# Side-chain choices for a minibinder against aegerolysin

Target, aegerolysin from the Terrabacteria group (possibly a single domain): MASSLQFHCIINNRCDVPLKVKETYHRSGRWYPEEVSQPKDVPAKQVIKAFASSGRIASSSGTEGYVIYQLGNEPNAWIKIYWDVPWLTNSNNKFKIETSHENIIVQTDGFIGTGSVENILLKVIDLRD

Starting minibinder, 63 residues: QKGLSVEELEAHLAETKREFDEDDARAEAAGPDGDEVRKWTPEEMVETISLFEQAIARRKARQ

Structure prediction before any mutation:
Amino acid sequence: MASSLQFHCIINNRCDVPLKVKETYHRSGRWYPEEVSQPKDVPAKQVIKAFASSGRIASSSGTEGYVIYQLGNEPNAWIKIYWDVPWLTNSNNKFKIETSHENIIVQTDGFIGTGSVENILLKVIDLRD
Amino acid sequence: QKGLSVEELEAHLAETKREFDEDDARAEAAGPDGDEVRKWTPEEMVETISLFEQAIARRKARQ
């Protein structure tokens, strides 16, 4: 039976450069629907389903981790997307955005904070000069 | 140099303001529990609009 504990991330990249995957990490879980479904770079001006992650039934674990996207070819310009959809259904889900610069704006929609599935839409806008 | 144009920034600011107005409307419709249903605080809304306006002003000053 496939795990029902899932985090799905759609990214609307409003920047004029791609968001490139810089780093990924799972404390628990795996990329969903399968391990070959790794996080995708998000082309400039596109909206895509960038990644999804699932818990593992076999180890009774949820999904927790992060993805860091860099803006274009600037390694010091980045956004970090952290999630935790825990195995214990009584525990609240966690979601956090961090950016390297106050003028890199990430607007988040869809976070519920409870339940087994989170579907997050991010809009990324670069206000820097 | 790359970056969003003034026109693009203005379009995104207008869209953001519409989203903030919708959030304010949801909070008002919820009555006493309005703050619990907000996606953004009023403080976040003001800060975000200010950042957009500053970015637009900087771009216009370069033109």
């Amino acid at each position: 039976m496939a795990s029902s504990l899932q985090f799905h991330c759609i990214i609307n990249n409003r920047c004029d450069v791609p968001l490139k995957v810089k780093e990924t990490y799972h404390r628990s879980g795996r990329w969903y629907p399968e391990e070959v479904s790794q996080p995708k770079d998000v082309p400039a001006k596109q909206v895509i389903k960038a990644f999804a992650s699932s818990g593992r039934i076999a180890s009774s674990s949820g999904t927790e981790g992060y993805v860091i996207y860099q803006l274009g070819n600037e390694p010091n310009a980045w956004i970090k997307i952290y999630w935790d959809v825990p195995w214990l259904t009584n525990s609240n889900n966690k979601f956090k955005i961090e950016t390297s610069h106050e003028n890199i704006i990430v607007q988040t929609d869809g976070f519920i904070g409870t339940g087994s599935v989170e579907n997050i839409l991010l809009k990324v806008i670069d206000l820097r000069d | 140099q790359k970056g969003l144009s003034v026109e693009e920034l203005e379009a995104h600011l207008a869209e953001t303001k519409r989203e903030f107005d919708e959030d304010d409307a949801r909070a008002e419709a919820a009555g006493p529990d309005g703050d619990e249903v907000r996606k953004w605080t009023p403080e976040e809304m003001v800060e975000t609009i200010s950042l957009f306006e500053q970015a637009i002003a900087r771009r216009k000053a370069r033109q």

The target site spans strands and loops. Its hydrophobic residues, Ile105, Ile125 and Leu127, are accompanied by polar Gln107, basic Arg14, Lys45 and Lys123, and acidic Asp16, Glu102, Asp109 and Asp129. The binder meets the basic residues with helix 1, and Leu127 and Asp129 with helix 2.

All structures and binding effects here come from computation, not experiment. Each mutant is made from, and compared with, the parent sequence, meaning the best design so far.

## Mutant 1

Q: What does p.Trp40Tyr, in a binder loop, do?

A: Predicted binding is improved, and this becomes the parent sequence. Trp40 only grazes target Thr108, while the smaller Tyr40 brushes both Gln107 and Thr108. Such light contacts do not clearly explain the gain.

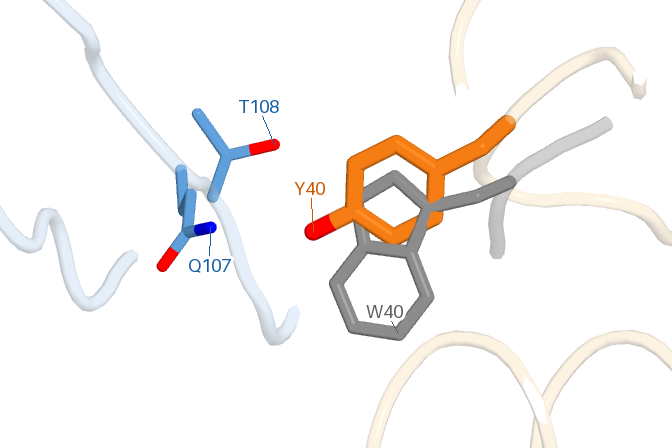
The p.Trp40Tyr replacement, with the old side chain gray, the new one orange, and target Gln107 and Thr108 blue. Dashes in these pictures mark polar contacts in a single prediction; the text counts only contacts that most of the models share.

## Mutant 2

Q: How do p.Leu9Asn in helix 1 and p.Phe52Tyr in helix 2 fare together?

A: Computed binding goes down sharply, and neither is kept. In the parent sequence, Leu9 lightly touches target Leu127, and Phe52 rests against Ile125 and Leu127. The mutant cannot be placed reliably. Added polarity may suit this hydrophobic patch poorly, but the blame cannot be assigned to either replacement.

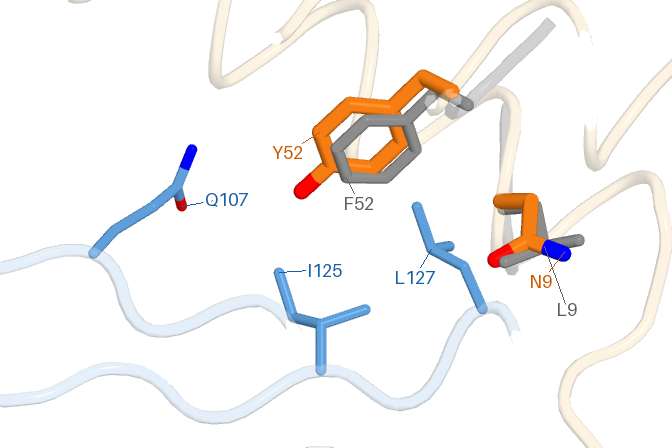
The p.Leu9Asn and p.Phe52Tyr replacements, with target Gln107, Ile125 and Leu127.

## Mutant 3

Q: What follows from p.Leu9Tyr in helix 1 with p.Ala55Ser in helix 2?

A: The modelled interaction gets weaker, so the parent sequence stands. Where Leu9 grazed target Leu127, Tyr9 lies against Asp126 and Leu127 and hydrogen-bonds to the Asp126 backbone. Binder Ser55 keeps alanine's packing against target Leu127 and adds a hydrogen bond to its backbone. Binder Leu4 gains contact with target Asp16, but binder Arg58 loses its bond to the Leu127 backbone, so the new bonding may partly just displace the old.

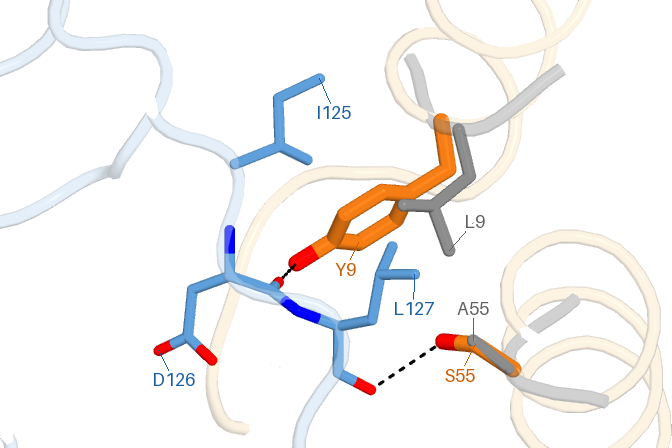
The p.Leu9Tyr and p.Ala55Ser replacements, with target Ile125, Asp126 and Leu127.

## Mutant 4

Q: What is the effect of p.Leu4Glu, in the binder's N-terminal loop?

A: Predicted binding is reduced, and Leu4 stays. Leucine skims target Arg14, Asp16, Lys45, Ile125 and Asp126, whereas glutamate forms a salt bridge with Lys45. Binder His12 gains a hydrogen bond to target Arg14 but stops packing against Ile125, and binder Arg59 loses its salt bridge to target Asp129. These losses may outweigh the gains.

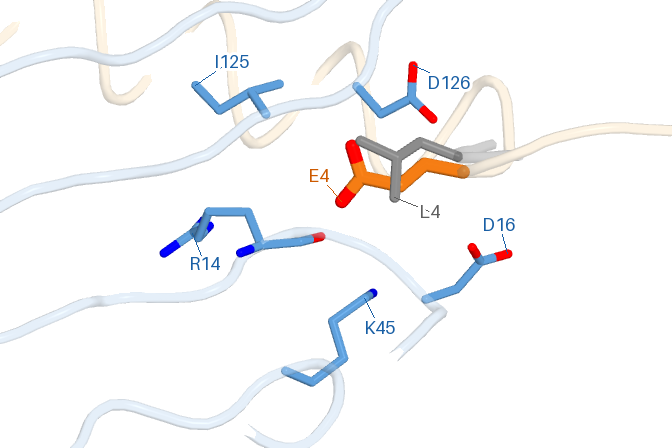
The p.Leu4Glu replacement, with target Arg14, Asp16, Lys45, Ile125 and Asp126.

## Mutant 5

Q: How does the binder respond to the loop replacements p.Lys2Asn and p.Lys39Leu?

A: It is predicted to bind worse, and both are dropped. Lys2 brushes target Asp16, and Asn2 also brushes Arg128 and Asp129. Binder position 39 trades a salt bridge with target Asp109 for packing against Thr108 and Phe111, while binder Tyr40 gains a hydrogen bond to the Thr108 backbone. The lost charge pair is a plausible cause, though it is not isolated.

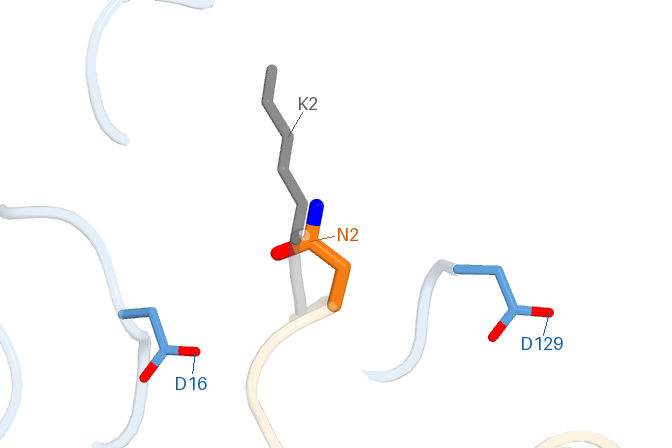
The p.Lys2Asn replacement, with target Asp16 and Asp129.

## Mutant 6

Q: What does p.Ala55Ile, in helix 2, do?

A: The modelled interaction gets much weaker, and Ala55 is retained. Alanine's methyl group sits directly against target Leu127, and with isoleucine no dependable arrangement emerges. A bulky, branched side chain probably does not fit where the helix comes so close.

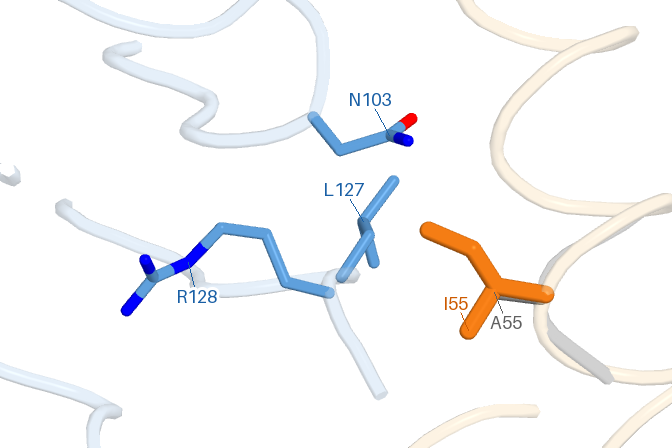
The p.Ala55Ile mutant laid onto the parent's pose, with target Asn103, Leu127 and Arg128.

## Mutant 7

Q: What happens with p.Arg58Lys and p.Arg59Val, late in helix 2?

A: Predicted binding is greatly reduced, so both arginines stay. Each forms a salt bridge with target Asp129, against which Arg58 also packs, and they hydrogen-bond to the target backbone at Leu127 and Arg128, respectively. The mutant's placement is uncertain. Lysine keeps the charge without arginine's broad hydrogen-bonding group, and valine offers neither, so either could contribute.

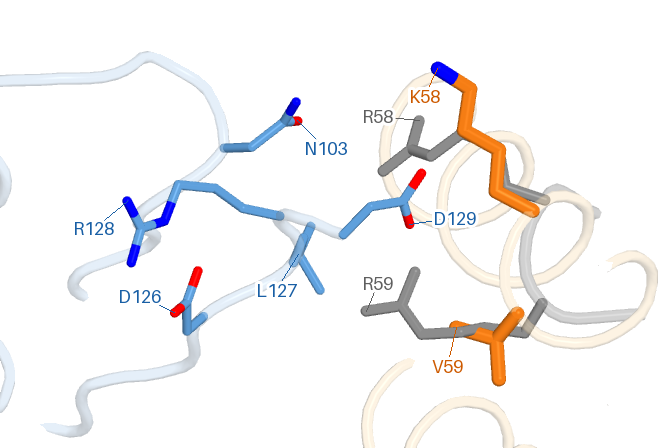
The p.Arg58Lys and p.Arg59Val mutant laid onto the parent's pose, with target Asn103 and Asp126 through Asp129.

## Mutant 8

Q: How does p.Arg59Leu, in helix 2, fare alone?

A: Computed binding falls steeply, and the replacement is discarded. No trustworthy complex is found, and leucine's side chain cannot reproduce the salt bridge to target Asp129 or the hydrogen bond to the Arg128 backbone. Binder Arg59 thus appears important even with Arg58 intact.

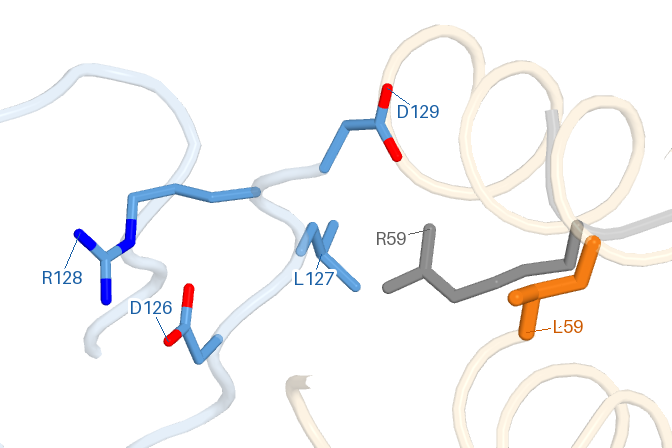
The p.Arg59Leu replacement, with target Asp126, Leu127, Arg128 and Asp129.

## Mutant 9

Q: What comes of p.Leu51Val, in helix 2?

A: The mutant is predicted to bind far worse, and Leu51 remains. Leucine makes only glancing contact with target Glu102, Asn103, Ile105 and Leu127, yet the valine mutant has no reliable docked position. The contacts do not explain so large an effect, though valine's shorter reach and lower helix propensity might.

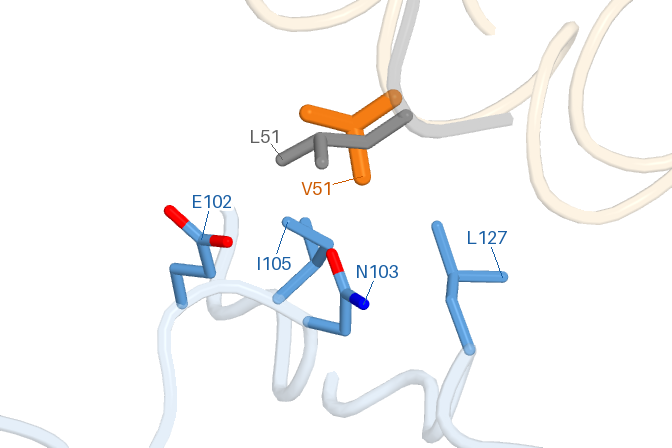
The p.Leu51Val replacement, with target Glu102, Asn103, Ile105 and Leu127.

## Mutant 10

Q: What is the effect of p.Glu8Val, in helix 1?

A: Computed binding goes down, leaving the parent sequence as it is. Glu8 forms a salt bridge with target Lys45, whereas Val8 makes no lasting contact with the target. Losing that attraction probably accounts for the decline.

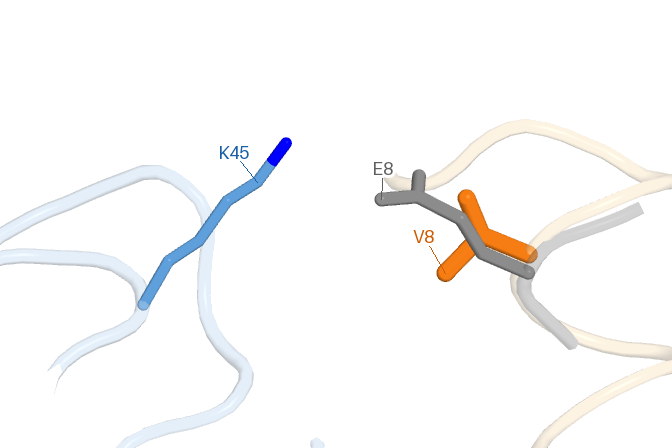
The p.Glu8Val replacement, with target Lys45.

## Mutant 11

Q: What does p.Leu9Tyr, in helix 1, do by itself?

A: Predicted binding is reduced, and Leu9 stays. In place of leucine's light touch on target Leu127, tyrosine packs against it and hydrogen-bonds to the Asp126 backbone. These added contacts leave the loss unexplained. The result does show that Tyr9 is unfavorable without the Ser55 of mutant 3.

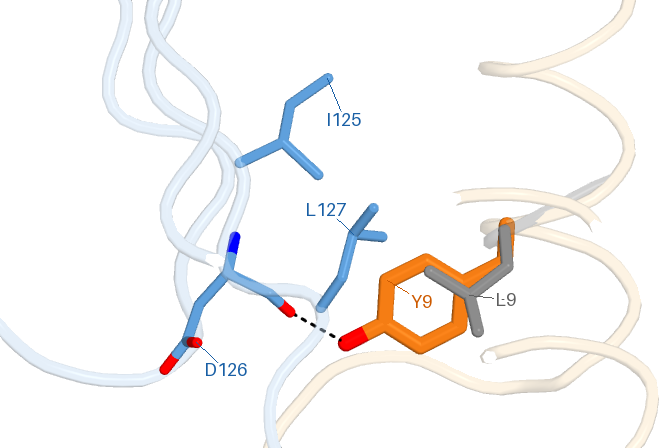
The p.Leu9Tyr replacement, with target Ile125, Asp126 and Leu127.

## Mutant 12

Q: How does the binder respond to p.Glu8Gly, in helix 1?

A: The modelled interaction gets far weaker, and glycine is not adopted. The complex is too uncertain to read contacts from. Like valine, glycine cannot form the salt bridge to target Lys45. It may also loosen the helix, which would fit the larger loss.

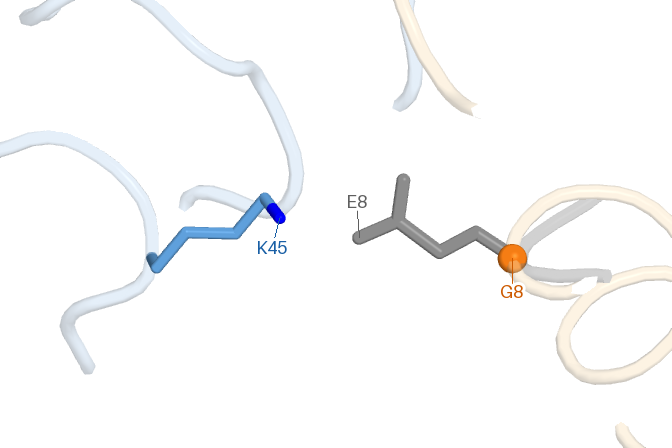
The p.Glu8Gly replacement, with target Lys45.

## Mutant 13

Q: What follows from p.Glu8Arg, at the same position?

A: Computed binding drops a long way, and Glu8 is retained. No convincing binding arrangement emerges. Arginine probably turns attraction to target Lys45 into repulsion. Together, valine, glycine and arginine suggest that this position needs its negative charge.

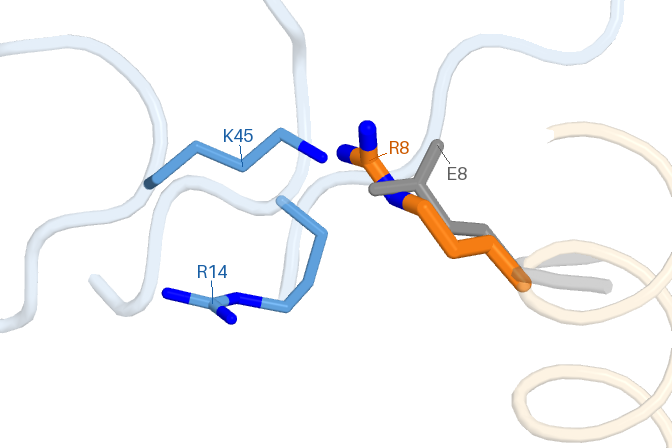
The p.Glu8Arg mutant laid onto the parent's pose, with target Arg14 and Lys45.

## Mutant 14

Q: How do p.Gln1Ser at the N-terminus and p.Glu47Lys in helix 2 fare together?

A: The mutant is predicted to bind better, and both replacements enter the parent sequence. Neither Gln1 nor Ser1 holds a contact with the target. Nor does Glu47, but Lys47 forms a salt bridge with target Glu102. That charge pair is the likelier source of the gain, although neither replacement is tested alone.

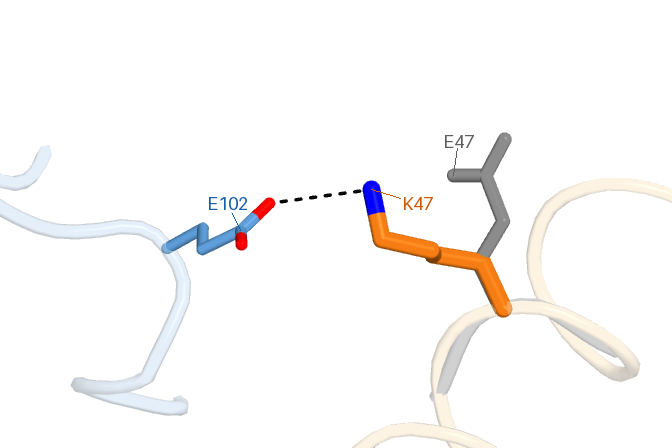
The p.Glu47Lys replacement, with target Glu102.

## Mutant 15

Q: What happens with p.Leu51Met, in helix 2?

A: The modelled interaction gets weaker, so Leu51 stays. In the current parent sequence, leucine rests against target Glu102, while methionine lies against Asn103 and Ile105 instead. Salt bridges from binder Glu19 to target Lys123 and from binder Arg62 to target Asp129 disappear. With valine also unfavorable, leucine's particular shape may help seat the binder.

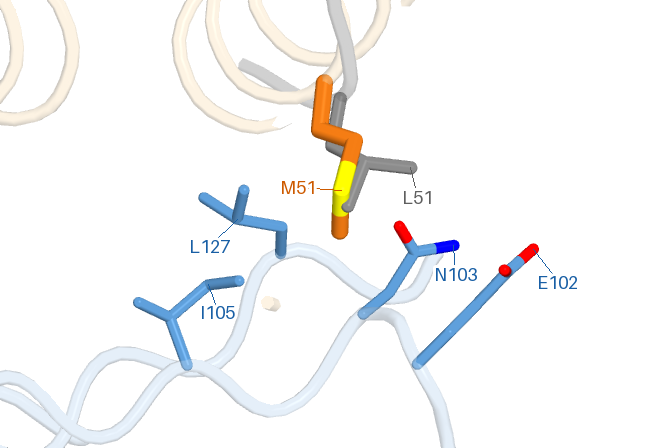
The p.Leu51Met replacement, with target Glu102, Asn103, Ile105 and Leu127.

## Mutant 16

Q: What comes of p.His12Asn, in helix 1?

A: Computed binding goes up, and Asn12 is carried forward. His12 lies against target Arg14 and Ile125. Asn12 keeps the Ile125 packing and hydrogen-bonds to Arg14, which also gains a salt bridge from binder Glu15. The smaller amide may give that arginine room to engage its polar partners.

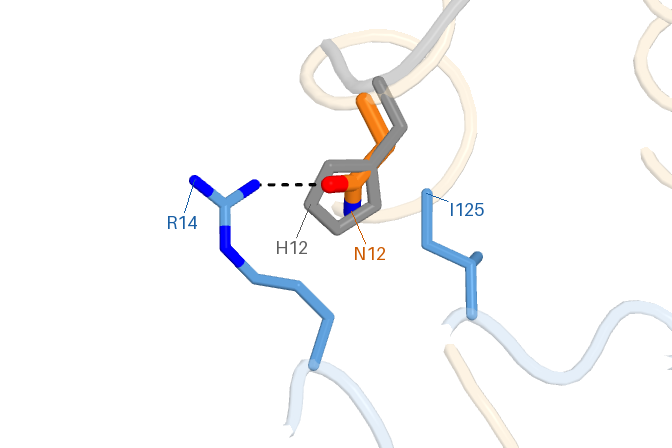
The p.His12Asn replacement, with target Arg14 and Ile125.

## What this target wants from a binder

The best design overall is mutant 16, carrying p.Gln1Ser, p.His12Asn, p.Trp40Tyr and p.Glu47Lys. It is predicted to bind far better than the start, and its interface is modelled with confidence.

Final sequence: SKGLSVEELEANLAETKREFDEDDARAEAAGPDGDEVRKYTPEEMVKTISLFEQAIARRKARQ

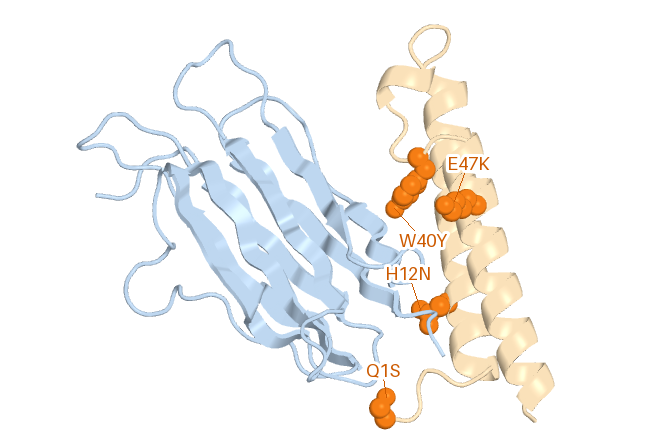
The whole final complex, with the target pale blue, the binder pale orange, and side chains that differ from the start as orange spheres.

On helix 1, the predictions favor acidic and polar side chains. Binder Glu8 pairs with target Lys45, Glu15 with target Arg14 and Lys123, and Glu19 with target Lys123. Binder Asn12 and Thr16 hydrogen-bond to target Arg14 and Gln107, respectively. Of these, only positions 8 and 12 are tested directly.

On helix 2, they favor a closely fitted hydrophobic face: Leu51, Phe52 against target Ile125 and Leu127, and a small Ala55 against target Leu127. Positive charges flank it, with Lys47 reaching target Glu102, and Arg58 and Arg59 holding target Asp129 and the nearby backbone. In the binder's loops, tyrosine is preferred to tryptophan at position 40, Lys39 pairs with target Asp109, and the Gly3 backbone bonds to target Asp16.

The predictions argue against removing the charge at binder position 8 or 59, crowding position 55, swapping Leu51 for valine or methionine, or making positions 9 and 52 more polar together. They also caution against judging a replacement by its own new contact: binder Glu4 and Tyr9 each add a bond to the target, yet each lowers predicted binding.